Scientist: How does a nanobody grip a site made largely of strands, where small hydrophobic side chains lie among charged ones? The target is a DUF2283 domain-containing protein from Alphaproteobacteria.

Target sequence: MNHPVVKYDAEANAAYIRFSSARVEASQEVSPGVVLDYDAEGHIVGMGVLDARAHLPADVLTKAA

Starting nanobody: QVQLVESGGGLVQAGGSLRLSCAASGSTSYIMYMGWYRQAPGKQRELVAAITRTGSTYYGDFVKGRFTISRGNAKNTVYLQMNSLSVEDTAVYYCAAVTVTPSGIISSYWGQGTQVTVSS

Here is the predicted structure of the unmutated complex.
């Protein structure tokens, strides 16, 4: 049911990929511009991507918009 | 909704320094990061610096070493310390906050912009 959902904000050039509706309890930057969000049990629930055009292929960002 | 209030811009001589400030208010718990963008006439808006909710920082390639983004004691306030300024840094600087809701909706909020002018 919950497919990964990609959302993109073109003005800020930032994206969020949501894996789960679970509440975010912690975050960690795993490489420059890429932040993982975790639930209380340590499962990855989302990923924030700064400078998105440098990190994600254009077809992913176009479909998200 | 997030409101952003910027301050600290102005006129400075080349080689000089400025410190920009931005305070966020409103629905700030969903802020994924805050940062600074700039836009010079005829140029595309570009990311200058960002700081995430965990305090990690990201800088545009042109900035490395000269500017520092930091967070104040009130975690919804960010600063941009700009050193070694040159005429190429002349632009309107915008504070921005990028939010992600629990449902995964991403949005950006922007300040009014503050002019930075570097004279030779």
């Amino acid at each position: 049911m919950n497919h990964p959902v990609v959302k993109y904000d073109a003005e800020a050039n930032a994206a969020y990929i949501r894996f789960s509706s679970a509440r975010v309890e912690a975050s960690q930057e795993v490489s420059p511009g890429v932040v993982l969000d975790y639930d209380a049990e340590g499962h990855i629930v989302g990923m924030g991507v700064l400078d998105a055009r440098a990190h994600l292929p254009a077809d992913v960002l176009t479909k998200a918009a | 909704q997030v409101q952003l209030v910027e301050s600290g811009g102005g006129l400075v001589q080349a080689g000089g320094s400025l410190r920009l400030s931005c305070a966020a208010s409103g629905s700030t718990s969903y802020i994924m990061y805050m940062g600074w963008y700039r836009q010079a006439p005829g140029k595309q808006r570009e990311l200058v610096a960002a700081i995430t909710r965990t305090g990690s920082t990201y800088y545009g390639d042109f900035v490395k070493g000269r500017f520092t983004i930091s967070r104040g004691n009130a975690k919804n306030t960010v600063y941009l310390q700009m050193n070694s300024l040159s005429v190429e840094d002349t632009a309107v600087y915008y504070c921005a906050a990028v939010t992600v809701t629990p449902s995964g909706i991403i949005s950006s909020y922007w300040g009014q912009g503050t002019q930075v002018t570097v004279s030779s």

Colleague: Every structure and binding outcome here is computed, not measured. Numbering runs sequentially along each chain, without an antibody scheme, and mutations are always the binder's.

Scientist: Val100 in CDR3 rests against target Tyr16. I'm curious whether Val100→Ser holds the target more firmly than the starting design does.

Colleague: No, far less firmly, by prediction. No reliable bound arrangement emerges. Serine is probably too small and polar to cover that aromatic ring.

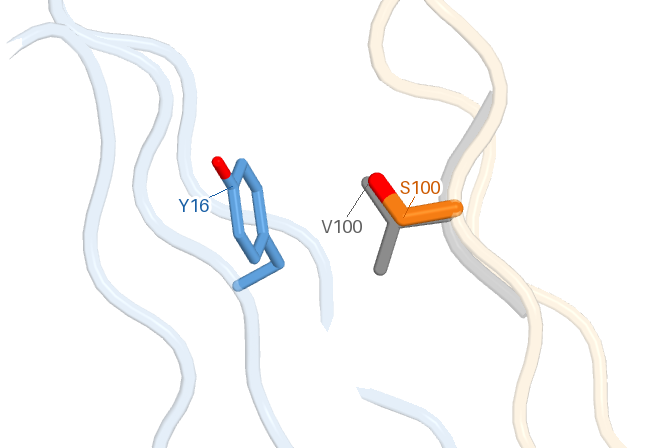
Val100→Ser beside target Tyr16, with the old side chain gray, the new one orange and target residues blue. Throughout, dashed lines are the polar contacts of just the one model drawn; some don't hold up in repeat predictions, and the text doesn't count them.

Scientist: Ile105 in CDR3 grazes target Lys7. Is it correct that Ile105→Thr outperforms the starting design?

Colleague: No, predicted binding is on par, so isoleucine stays. Threonine makes no steady contact, and binder Met32 loses target Tyr16. The isoleucine apparently contributes little.

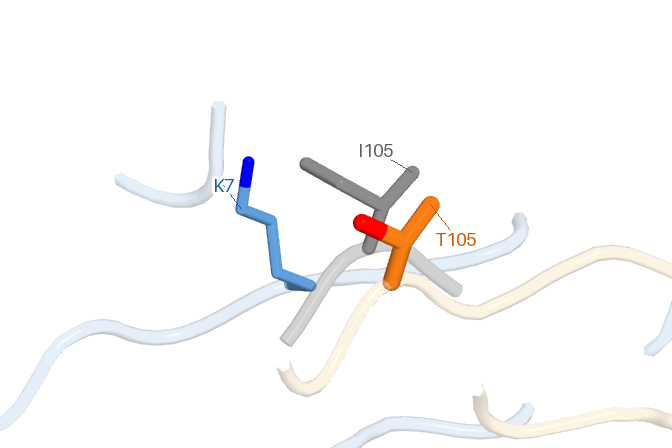
Ile105→Thr with target Lys7.

Scientist: Tyr33 in CDR1 lies against target Ala14 and Leu50. How does Tyr33→Phe stack up?

Colleague: Ahead in predicted binding, making it the best design so far. Phenylalanine keeps both contacts, and binder Thr52 gains one with target Val35. This nonpolar patch likely suits a ring without a hydroxyl, which is costly to remove from water.

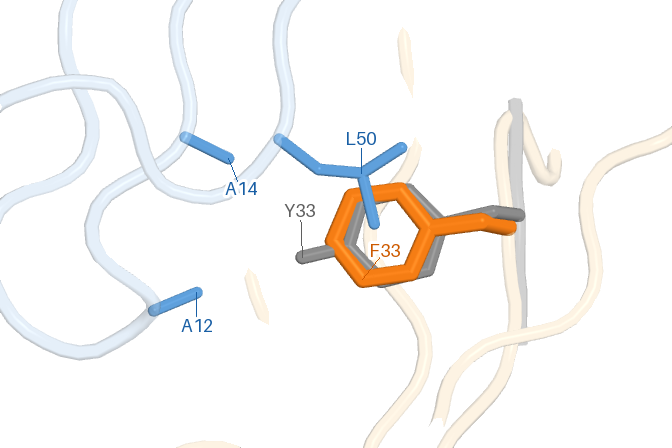
Tyr33→Phe with target Ala12, Ala14 and Leu50.

Scientist: With Phe33 carried forward, Thr54 in CDR2 touches target Ser27 and Gln28. Is the Thr54→Ser variant a stronger binder?

Colleague: No, it is predicted to bind about as well, and threonine stays. Serine keeps Ser27 but loses Gln28, suggesting that the extra methyl group matters little.

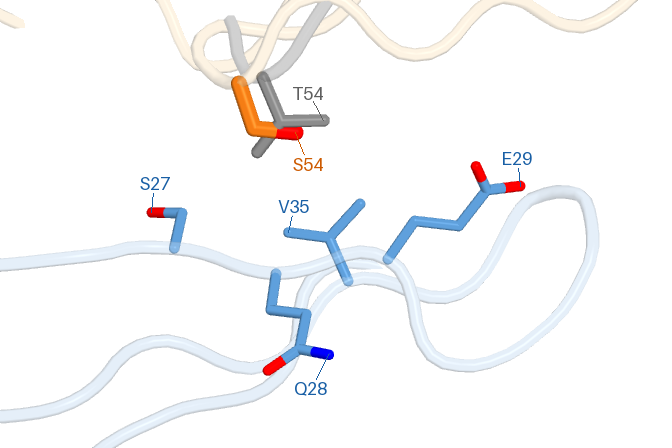
Thr54→Ser with target Ser27, Gln28, Glu29 and Val35.

Scientist: Ser103 in CDR3 has a backbone hydrogen bond with target Arg18. Does Ser103→Arg leave the target more firmly bound?

Colleague: No, about as firmly in the model, so it isn't kept. The hydrogen bond persists, presumably because it doesn't require serine's side chain.

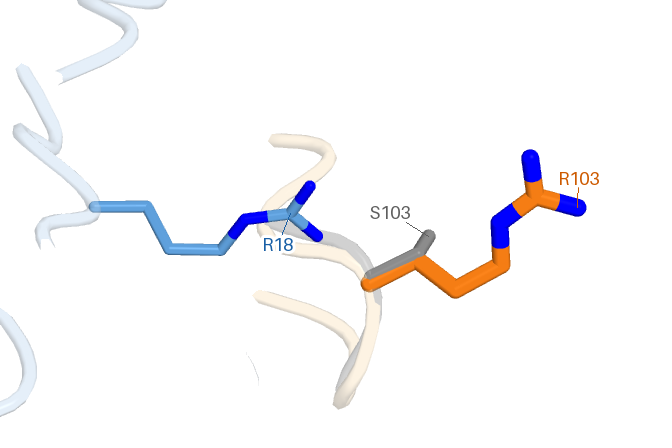
Ser103→Arg with target Arg18.

Scientist: Tyr58 in CDR2 contacts target Pro32, Gly33, Asp51 and His55, and hydrogen-bonds to Asp51. Does Tyr58→Ile outperform the best design so far?

Colleague: It is predicted to underperform badly. Isoleucine touches target Pro32, Gly33 and Leu50 but loses Asp51 and His55. Binder Thr52 gains packing and a hydrogen bond with target Glu29, apparently too little to replace tyrosine's reach and hydroxyl.

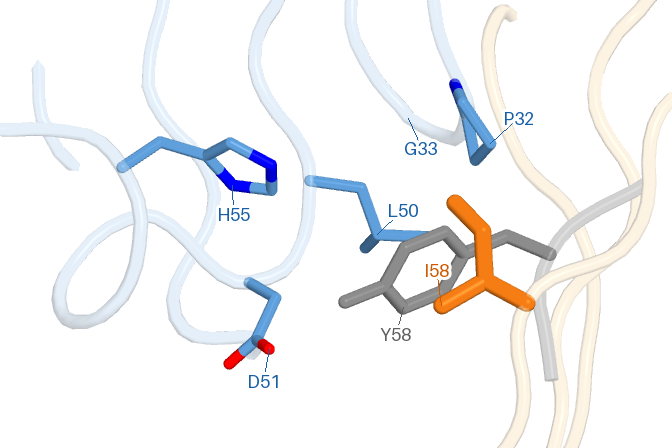
Tyr58→Ile with target Pro32, Gly33, Leu50, Asp51 and His55.

Scientist: Back to Val100, against target Tyr16. How does Val100→Trp compare?

Colleague: Far behind in predicted binding. Tryptophan still meets Tyr16, but binder Thr52 loses target Val35, and binder Ile106 loses target Tyr8. Its bulk may displace neighbors. Together with serine's result, this suggests a need for a compact hydrophobic residue.

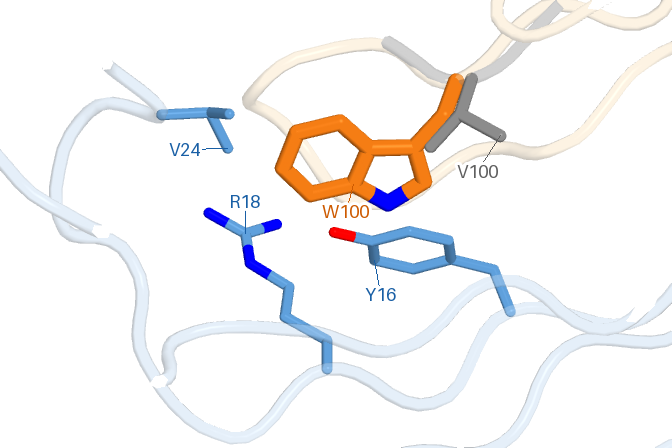
Val100→Trp with target Tyr16, Arg18 and Val24.

Scientist: Ser108 in CDR3 hydrogen-bonds to target Asp9 through both backbone and side chain. Does Ser108→Met make a stronger binder?

Colleague: No, a much weaker one is predicted, with no dependable placement on the target. Methionine cannot replace the hydroxyl's bond and may be too long for the space.

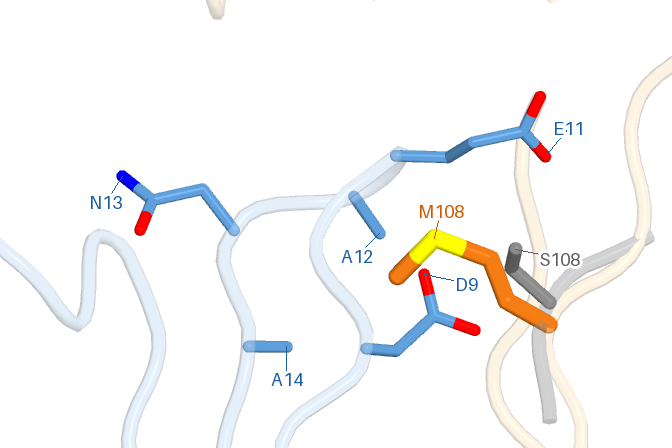
Ser108→Met laid onto the earlier design's pose, with target Asp9, Glu11 and Ala12.

Scientist: I wonder whether Ser108→Gly, at that same contact with target Asp9, gives a firmer hold than serine.

Colleague: No, the computed hold is less firm. Only the backbone bond to Asp9 survives. Binder Ala50 and Arg53 pick up target Leu50 and Ser27 respectively, but the missing hydroxyl, and perhaps added flexibility, seem to cost more.

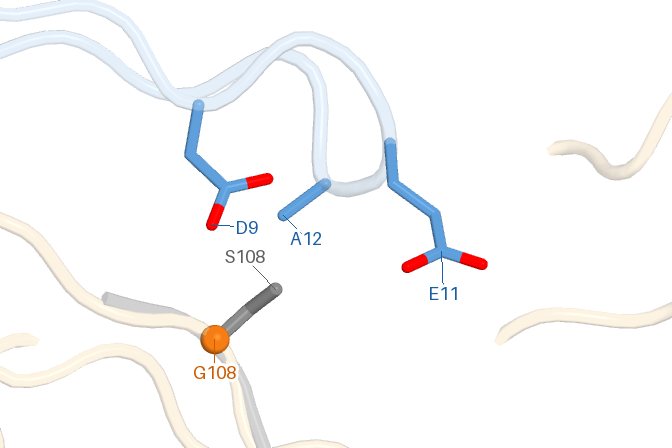
Ser108→Gly with target Asp9, Glu11 and Ala12.

Scientist: Is it fair to say Ser108→Asp outperforms serine and its two bonds to target Asp9?

Colleague: No, it underperforms by a wide predicted margin. Aspartate touches Asp9 and keeps the backbone bond, but puts negative charge near target Asp9 and Glu11, so repulsion is the likely cause. Binder Trp110 also loses its hydrogen bond to Glu11, and binder Ile106 loses target Tyr8.

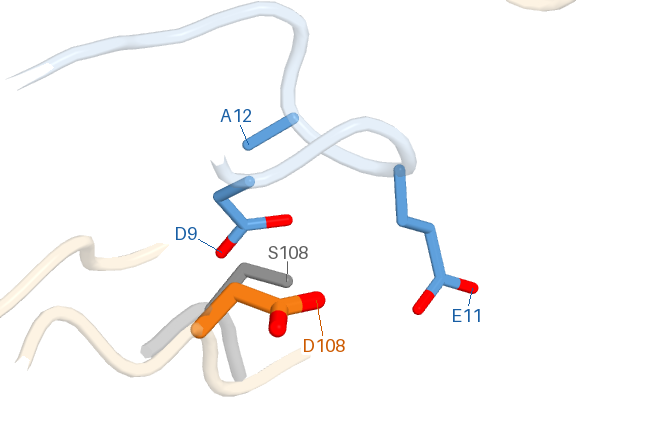
Ser108→Asp with target Asp9, Glu11 and Ala12.

Scientist: Returning to Ser103 and its backbone bond with target Arg18, where does Ser103→Leu stand?

Colleague: Roughly level in the predictions, so serine remains. Leucine only brushes Arg18, which suggests that even the backbone bond is dispensable.

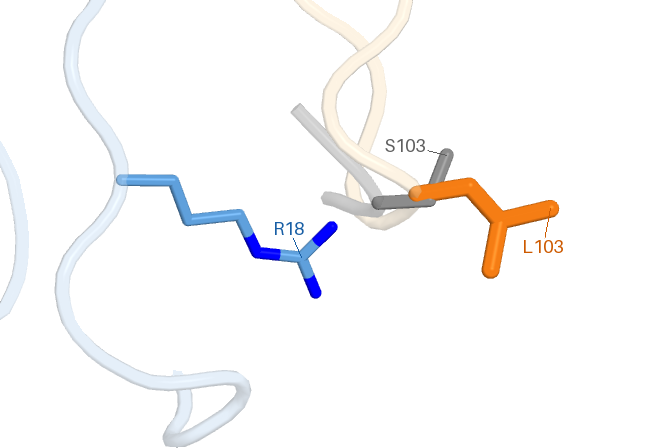
Ser103→Leu with target Arg18.

Scientist: Val98 in CDR3 just reaches target Ala12 and Ala14. Is the Val98→Phe variant stronger?

Colleague: No, it is predicted to be far weaker. The ring settles on target Ala14 and Ala15. Binder Phe33 trades Ala14 for target Gly48 and Val49, and binder Ile106 loses target Tyr8 and Asp9. Crowding probably outweighs a new salt bridge between binder Arg45 and target Glu11.

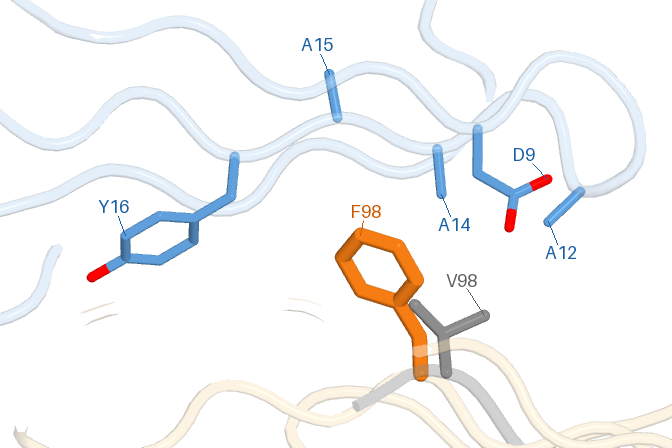
Val98→Phe with target Asp9, Ala12, Ala14 and Ala15.

Scientist: Pro102 in CDR3 lightly touches target Arg18. I'd like to know whether Pro102→Glu tightens the grip.

Colleague: No, the modelled grip is about as firm, and proline stays. Glutamate makes a backbone hydrogen bond with Arg18 and a salt bridge with target Arg23. Competition from water may leave little net gain.

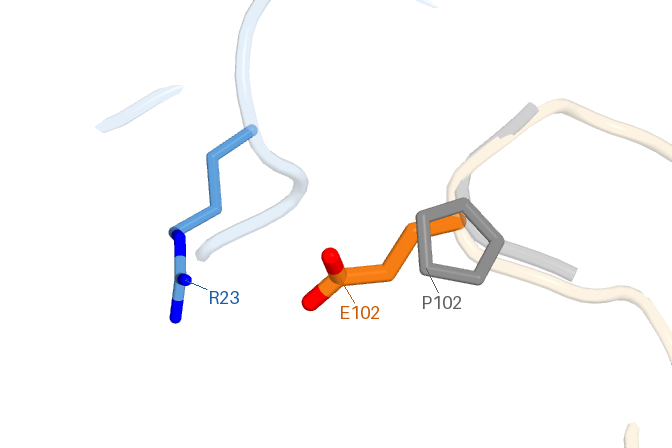
Pro102→Glu with target Arg23.

Scientist: Phe33 covers target Ala14 and Leu50. Would you say Phe33→Val outperforms it?

Colleague: No, it is expected to underperform severely. Valine keeps only Leu50, and binder Thr52 loses target Val35. It seems too short to span the patch, hydrophobic though it is.

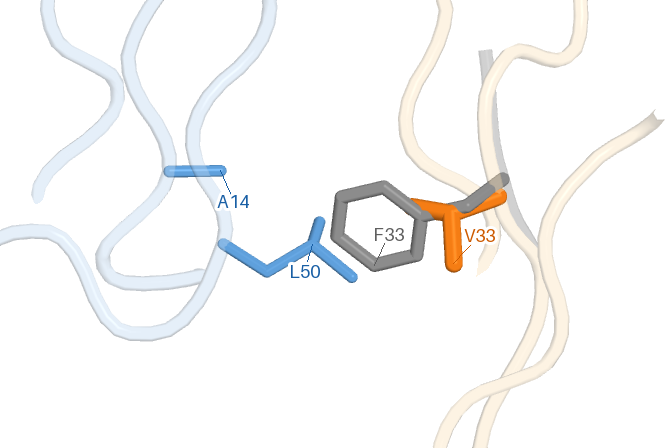
Phe33→Val with target Ala14 and Leu50.

Scientist: How does Phe33→Asn stack up against phenylalanine on those two target residues?

Colleague: Behind it, by prediction. Asparagine also keeps only Leu50, while binder Val98 gains target Ala14. Losing the ring probably hurts both variants, though the contacts don't clearly explain why valine fares worse.

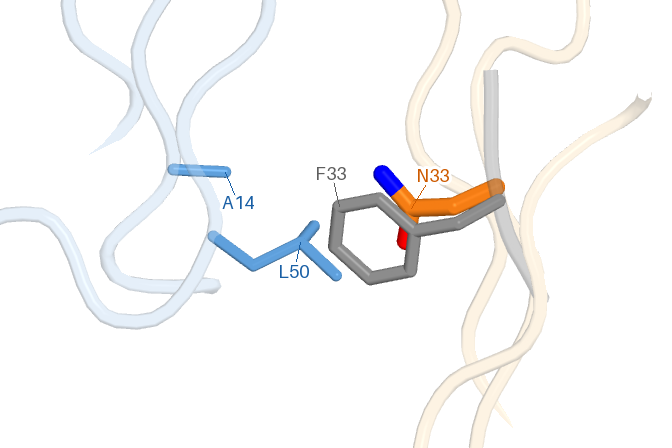
Phe33→Asn with target Ala14 and Leu50.

Scientist: In the best design so far, Met32 in CDR1 sits against target Gly48. Does Met32→Phe give a stronger binder?

Colleague: Yes, it is predicted to be stronger, and the mutation is kept. Phenylalanine retains Gly48 and adds target Tyr16 and Val35. Glycine's lack of a side chain plausibly leaves room for a flat ring to bridge those hydrophobic neighbors.

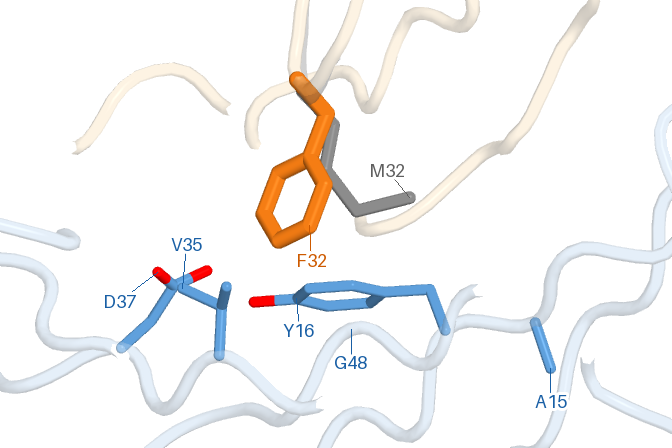
Met32→Phe with target Tyr16, Val35 and Gly48.

Scientist: On that design, Gly104 in CDR3 skims target Lys7 and Tyr16. Does Gly104→Glu hold the target more firmly?

Colleague: No, far less firmly in the model. Glutamate lies against target Arg18 instead, without a salt bridge. The loop may need glycine's small size or backbone freedom, but the contacts don't settle this.

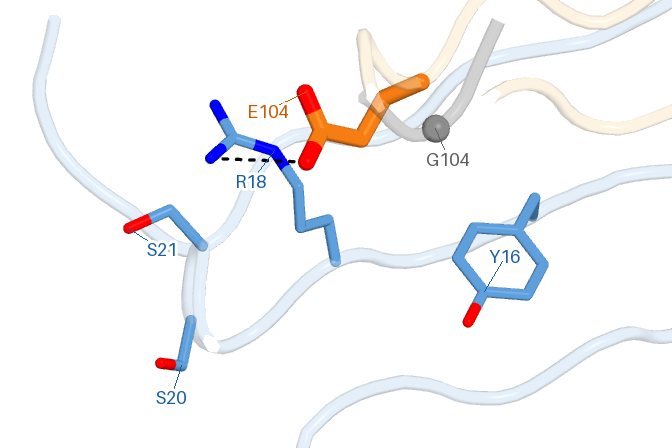
Gly104→Glu with target Tyr16, Arg18, Ser20 and Ser21.

Scientist: Which design comes out best overall?

Colleague: Met32→Phe/Tyr33→Phe, with a confidently modelled interface and far better predicted binding than the start.

Its sequence: QVQLVESGGGLVQAGGSLRLSCAASGSTSYIFFMGWYRQAPGKQRELVAAITRTGSTYYGDFVKGRFTISRGNAKNTVYLQMNSLSVEDTAVYYCAAVTVTPSGIISSYWGQGTQVTVSS

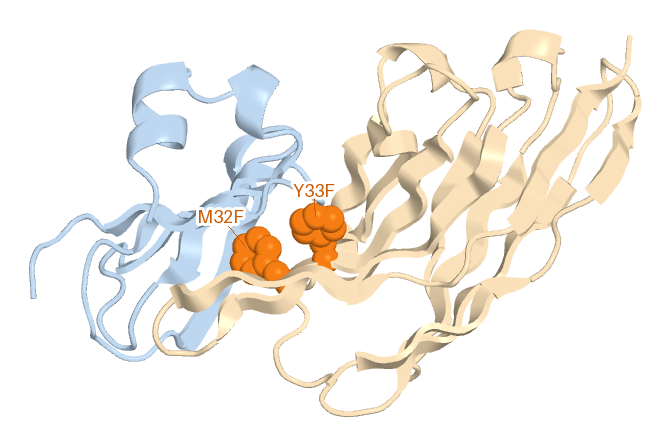
The whole final complex, target pale blue and binder pale orange, with Met32→Phe/Tyr33→Phe as orange spheres.

Scientist: What does this target want from a binder?

Colleague: The predictions favor two nonpolar rings in CDR1: Phe32 over target Tyr16, Val35 and Gly48, and Phe33 across target Ala14 and Leu50. They favor hydroxyls where an aspartate can accept a hydrogen bond, pairing binder Tyr58 with target Asp51 and binder Ser108 with target Asp9. In CDR3 they prefer compact valines at 98 and 100, and glycine at 104.

Binder Ile106 lies along target Lys7 to Asp9, and framework Tyr37 and Trp110 meet target Ala12, though no variant tests them. Binder positions 54, 102, 103 and 105 tolerate the substitutions tried, without predicted gain. The predictions argue against removing the rings at 33 or 58, adding bulk at 98, 100, 104 or 108, shrinking Val100 to serine, or bringing negative charge near target Asp9 and Glu11.